# Nanobody edits against a DUF4158 domain-containing protein

The target was a DUF4158 domain-containing protein, or possibly one domain of it.

Target sequence: MAVEFLSDQQAAQYAAFNGAPSRAELERYFFLDDSDLEKVQAKRRAHNRLGFAVQLTSVRYLGRFMPDPRQVPAEVAEYLAEQLGIADPSCLKEYGERDGTARAHAGEIQEAGAGVTSPRCGTS

Starting nanobody, numbered sequentially along the chain: QVQLQESGGGLVQAGGSLRLSCTTSGHTLSIPLVSWFRQAPGEEREFVGAINSIRDSTDYADSVKGRFTISRDNAKNTFYLQMNSLKTEDTAVYYCARPRMPNDYGDVSVWGQGTQVTVSS

Predicted complex (target, then binder):
């Protein structure tokens, strides 16, 4: 069956939002608890904090990592940015454009025990 | 670690007003949920009110509705409890708190130290 031949990366490629989450879903899946905030605050730049938060919460909601973590409804980016004190959620577009930061963050999230399929992008 | 520090408590005459502050630290960014509780001597801690800054909503105990207002500083590191038309029954130690989740204000992850409010007749 197709499942036997799908790589972790191919399975992750099928994760995407189908519209904006409801208000109840935002509060259930996209609220950052104290543990989440500790991990997010360790990231130095605003776009990295927002991007990390997007990956962390989107994996909880979708069950899998997105191929492009920037492909989220505006409502998600705004909800997370408000929690992080980020005035301009469009800074998310800077996340993952140039280096392996998004991939490293995805690895960090997976290692913390998320229990989801995710791309394996090598070490670091 | 999030830390909460209350200030602004003191002695006030019945009918007067007082504003308490809750300053947050330990994160460089905002804390969207804060609740206020109070505890009179020999009594259990009771809910006063809460603010959910993401939903732009506030909730209040019936005993304080119309008299107390919760608000947030534009810098988003300070929350206020404005207490008007104070009664002697409002005498208590007031605590700000961070709820773990938006749907249960009493499930608290962090309590402040408390500030004494005394309302004299």
């Amino acid at each position: 069956m197709a499942v036997e031949f799908l790589s972790d990366q191919q399975a992750a490629q099928y994760a995407a939002f189908n519209g904006a989450p409801s208000r109840a879903e935002l509060e259930r899946y996209f609220f950052l608890d104290d543990s989440d905030l500790e991990k997010v605050q360790a990231k130095r730049r605003a776009h990295n904090r927002l991007g990390f938060a997007v990956q962390l919460t989107s994996v909880r909601y979708l069950g899998r990592f997105m191929p492009d973590p920037r492909q989220v409804p505006a409502e998600v980016a705004e909800y997370l940015a408000e929690q992080l004190g980020i005035a301009d959620p469009s800074c998310l577009k800077e996340y993952g454009e140039r280096d392996g930061t998004a991939r490293a963050h995805a690895g960090e999230i997976q290692e913390a025990g998320a229990g989801v399929t995710s791309p394996r992008c090598g070490t670091s | 670690q999030v830390q909460l520090q209350e200030s602004g408590g003191g002695l006030v005459q019945a009918g007067g007003s007082l504003r308490l502050s809750c300053t947050t630290s330990g994160h460089t960014l905002s804390i969207p949920l804060v609740s206020w509780f109070r505890q009179a001597p020999g009594e259990e801690r009771e809910f006063v009110g809460a603010i959910n800054s993401i939903r732009d909503s506030t909730d209040y105990a019936d005993s304080v509705k119309g008299r107390f207002t919760i608000s947030r500083d534009n810098a988003k590191n300070t929350f206020y409890l404005q207490m008007n038309s104070l009664k002697t029954e409002d005498t208590a130690v007031y605590y700000c708190a961070r709820p773990r989740m938006p749907n249960d204000y009493g499930d608290v992850s962090v309590w402040g130290q408390g500030t004494q409010v005394t309302v004299s007749s």

All structures and effects described here came from computation, and none was measured experimentally.

## Across the binder's three loops

The first candidate carried I54N in CDR2. The starting nanobody could not be placed reliably on the target, so I54 had no assignable partners. The edit was predicted to impair binding. The variant was no easier to place, leaving the loss unexplained, and the start remained the running best.

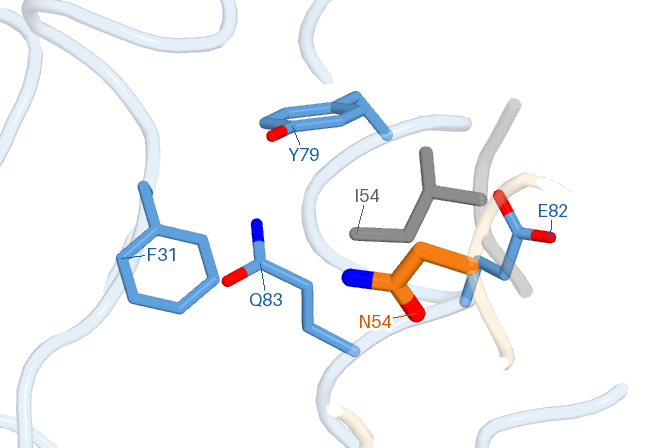
I54N is shown near target F31, Y79, E82 and Q83, with the old side chain in gray, the new one in orange and target residues in blue. Dashes in these pictures mark polar contacts in a single prediction; the discussion ignores those that don't recur across predictions.

S30N+R100G changed CDR1 and CDR3 together, again at residues with unknown contacts. For the complex, this was predicted to be an affinity-reducing change. No dependable pose emerged, neither edit could be blamed individually, and both were dropped.

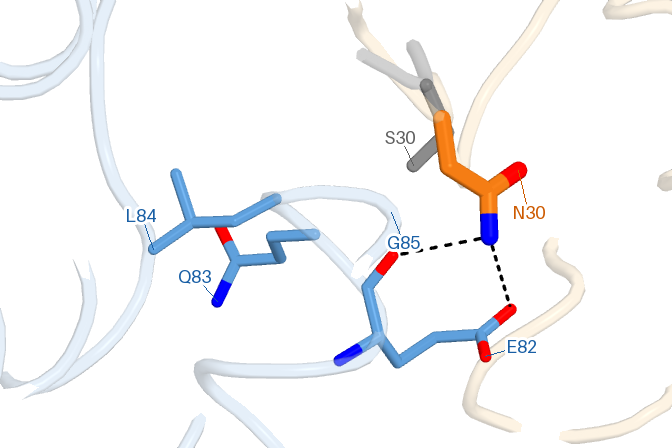
S30N is shown with target E82, Q83, L84 and G85.

The R98M candidate was built from the running best, where this CDR3 arginine's partners were undefined. It was the weaker predicted binder. Its placement was also uncertain, so contacts offered no explanation, and R98 stayed.

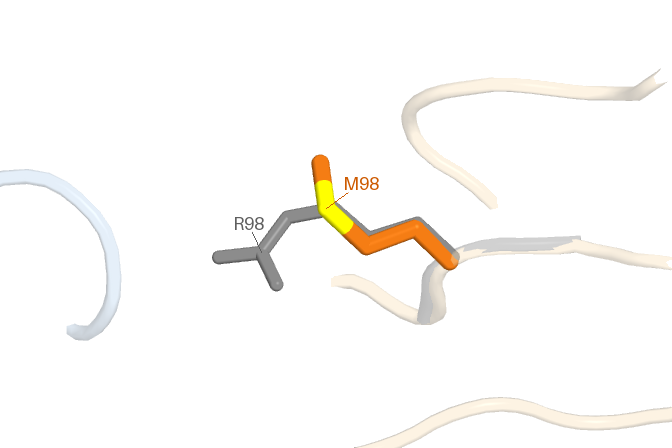
R98M is shown with the old binder laid onto the new pose and no target residue near enough to draw.

S109R replaced a CDR3 serine whose contacts were likewise unknown. It lowered the computed affinity and was discarded. There was still no trustworthy complex to interpret.

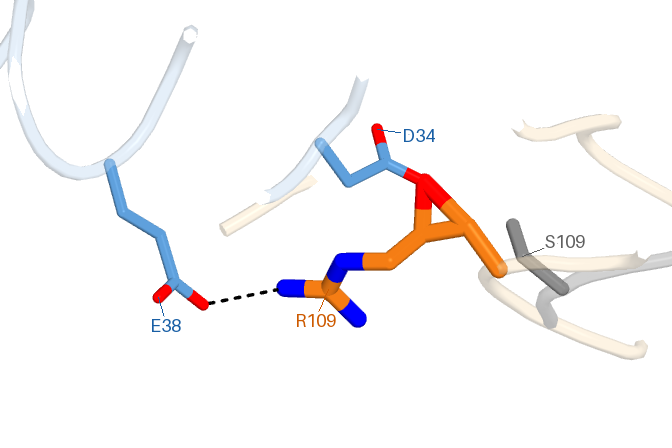
S109R is shown with target D34 and E38.

L29F exchanged a CDR1 leucine, also without assignable partners, for an aromatic residue. It was predicted to improve binding greatly and became the running best. The nanobody now took a defined pose, with F29 against target L37, Q41 and L84. The broad ring likely covered this largely nonpolar helical patch well enough to anchor the loop.

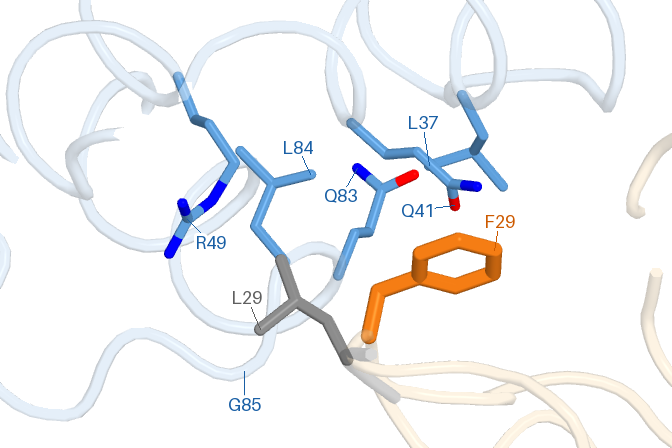
L29F is shown with target L37, Q41, R49, Q83, L84 and G85.

## Around target E27, F31 and Y79

P102R removed a CDR3 proline that rested against target E27 and F31. In the modelled complex, it was a strongly affinity-reducing change and was rejected. The defined pose disappeared. Proline probably supplied a compact surface and a constrained backbone that a long, flexible arginine could not replace, even with an acidic residue nearby.

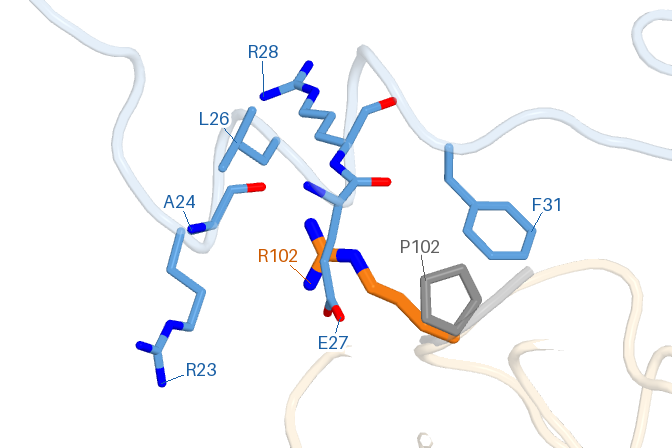
P102R is shown laid onto the earlier design's pose, near target R23, E27, R28 and F31.

R55V+P102D was built from the running best, in which binder R55 lay against target R23 and formed a salt bridge with E27, while P102 met E27 and F31. This candidate was the weaker predicted binder and was set aside. It sat differently, with V55 on target R70 and D102 grazing Q71. The paired edits may have removed too much support from the previous site.

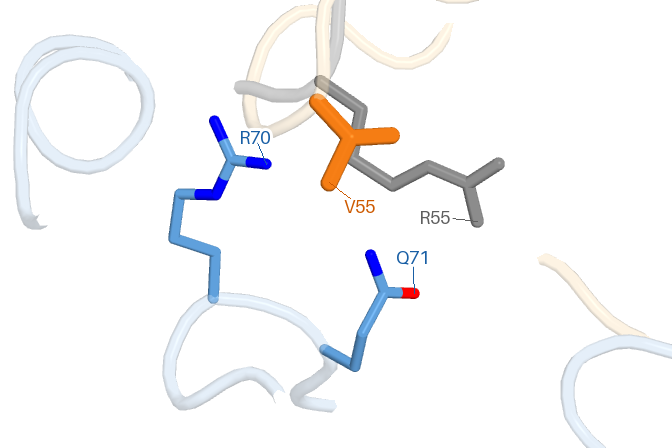
R55V is shown with target R70 and Q71, with the old binder laid onto the new pose.

I54K put a charge where isoleucine had contacted target Y79, E82 and Q83. It sharply lowered the expected affinity, so I54 stayed. The variant could not be placed reliably. Although lysine might have paired with E82, the position seemed to need nonpolar packing more.

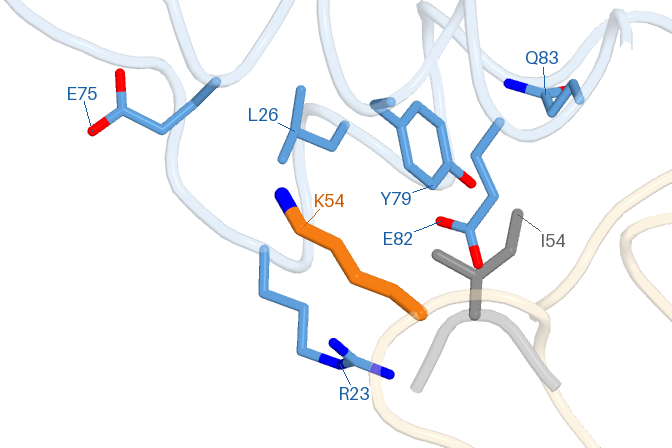
I54K is shown near target R23, Y79, E82 and Q83.

## The loops facing target F31 and D34

R100S shortened a CDR3 arginine that only brushed target F31, D33 and D34. It was predicted to impair binding severely and was not kept. No reliable pose remained. Such light contacts hardly explained so large a loss, though arginine's charge may have complemented the two aspartates.

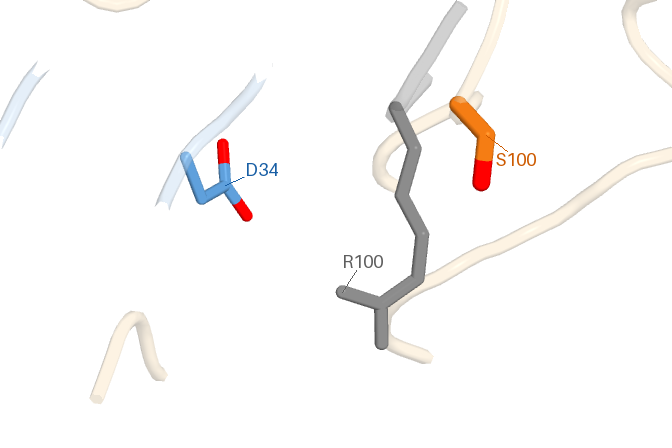
R100S is shown with target D34.

S109N altered a binder serine that hydrogen-bonded to target D34. For the complex, this was computed to be a strongly affinity-reducing change, and serine was retained. N109 still bonded to D34, but the pose shifted, and binder S30 lost both its packing and its backbone hydrogen bond with target Q83. Together with S109R, this suggested that larger side chains were hard to accommodate here.

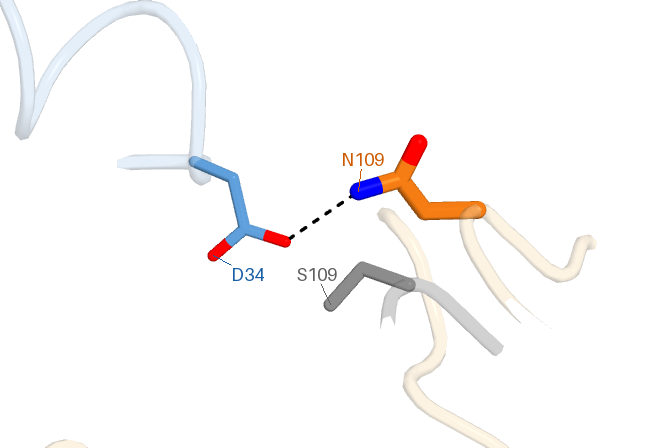
S109N is shown with target D34.

L33F+P102Y was built from the running best, where both binder residues touched target F31 and P102 also touched E27. It was by far the weaker predicted binder and was dropped. Its placement became uncertain. Two added aromatic rings may have crowded F31, although their effects could not be separated.

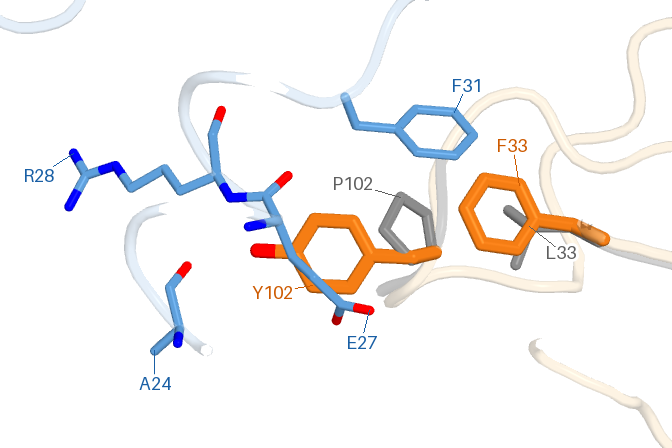
L33F+P102Y is shown laid onto the earlier design's pose, with target A24, E27, R28 and F31.

## CDR1 and CDR2 along the target's helices

S30G+R55S trimmed two binder side chains. S30 had contacted target Q83 and shared a backbone hydrogen bond with it, while R55 had leaned on R23 and formed the E27 salt bridge. The pair raised the predicted affinity and became the running best. G30 kept no persistent contact and S55 only grazed E27, but binder I54 now reached target F31. Smaller neighbors may have let it settle closer, though neither edit could take the credit alone.

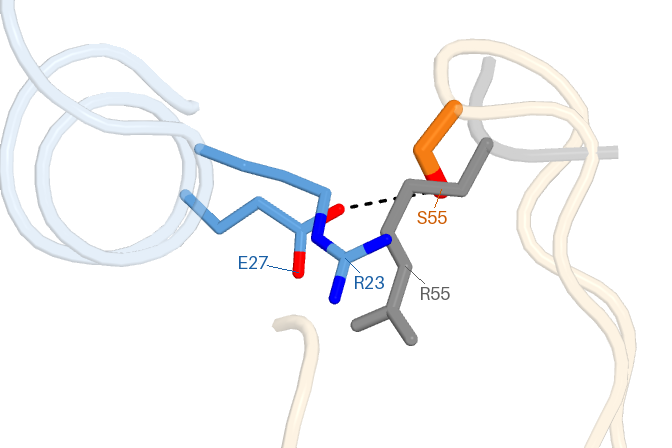
R55S is shown with target R23 and E27.

F29L restored leucine where the binder's ring now contacted target L37, Q41, R49 and L84. It was computed to impair binding greatly, and F29 stayed. Leucine kept only Q41 and L84, and binder T28 lost its hydrogen bond to Q41. The smaller side chain apparently could not span the patch.

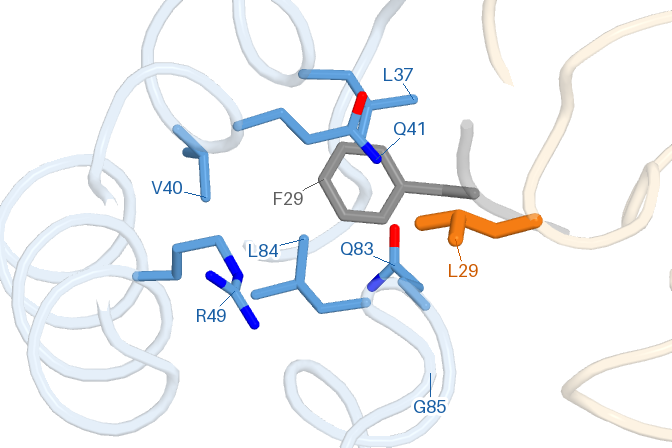
F29L is shown near target L37, V40, Q41, R49 and L84.

I54L moved the branch point of a side chain lying against target F31, Y79, E82 and Q83. In the modelled complex, it was an affinity-enhancing change and was carried forward. L54 kept those partners and added a hydrogen bond from its backbone to target R23. Binder G30 made a backbone hydrogen bond with Q83, and framework R72 and K76 formed salt bridges with E82. Leucine's shape probably seated the binder better, outweighing the loss of binder P32's packing against F31 and N52's hydrogen bond to E27.

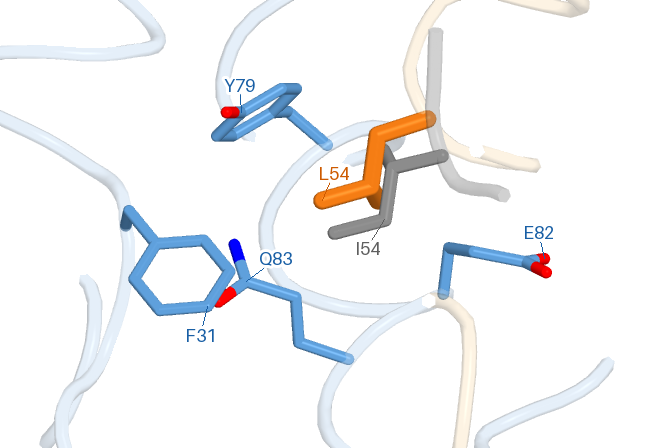
I54L is shown with target F31, Y79, E82 and Q83.

F29L was built again from this new running best, where F29 contacted target L37, Q41 and L84. It was the weaker predicted binder, by a smaller margin than before, and was rejected. Leucine retained the same partners, so the contacts alone did not explain the loss. The ring may simply have covered them more fully.

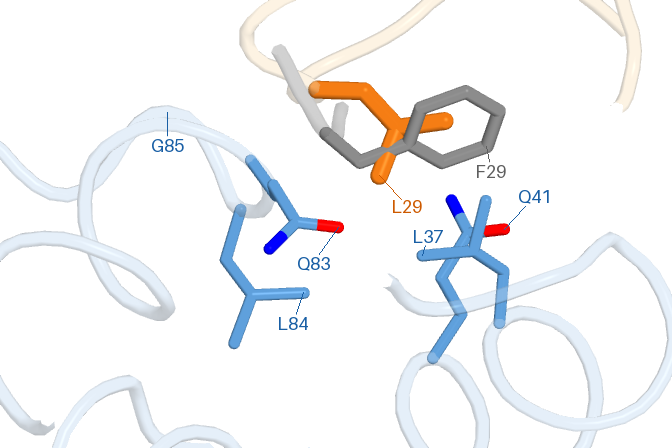
F29L is shown with target L37, Q41, Q83, L84 and G85.

S53P+L54V changed adjacent CDR2 residues. S53 had skimmed target E82, while L54 had contacted F31, Y79, E82 and Q83 and bonded to R23. For the complex, this was predicted to be a strongly affinity-reducing change, and neither edit was kept. P53 had no lasting contact and V54 reached only Y79. The pose shifted, bringing binder F29 against target R49 but breaking the framework salt bridges to E82. Valine's shorter reach, proline's backbone restriction or both could have been responsible.

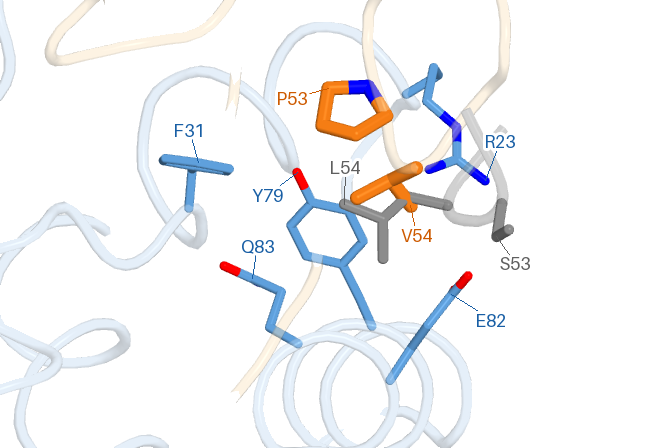
S53P+L54V is shown with target R23, F31, Y79, E82 and Q83.

## The whole interface

The best design overall carried L29F+S30G+I54L+R55S. It had a confidently modelled interface and was predicted to bind far better than the start.

Final sequence: QVQLQESGGGLVQAGGSLRLSCTTSGHTFGIPLVSWFRQAPGEEREFVGAINSLSDSTDYADSVKGRFTISRDNAKNTFYLQMNSLKTEDTAVYYCARPRMPNDYGDVSVWGQGTQVTVSS

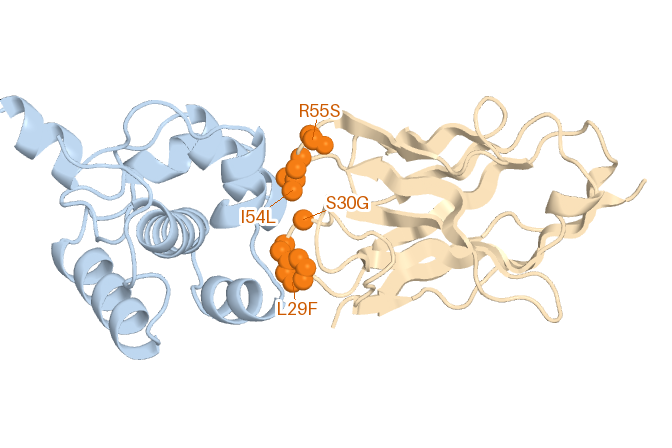
The final complex is shown with the target in pale blue, the binder in pale orange and the side chains that differ from the start as orange spheres.

The predictions favored two hydrophobic anchors on the binder: phenylalanine at 29 against target L37, Q41 and L84, and leucine at 54 against F31, Y79, E82 and Q83. Binder L33, M101 and a compact P102 completed the packing around F31. Positive side chains met the target's acids, R98 and R100 at D34 and R72 and K76 at E82, while T28 and the G30 backbone hydrogen-bonded to Q41 and Q83, respectively. Small residues were favored at 30 and 55 as a pair, as was serine at 109.

The predictions disfavored leucine at 29, polar or charged residues at 54, losing the arginine at 98 or 100, and enlarging 109. They also went against S53P+L54V and every candidate that replaced P102, whether with a charge or with aromatic bulk.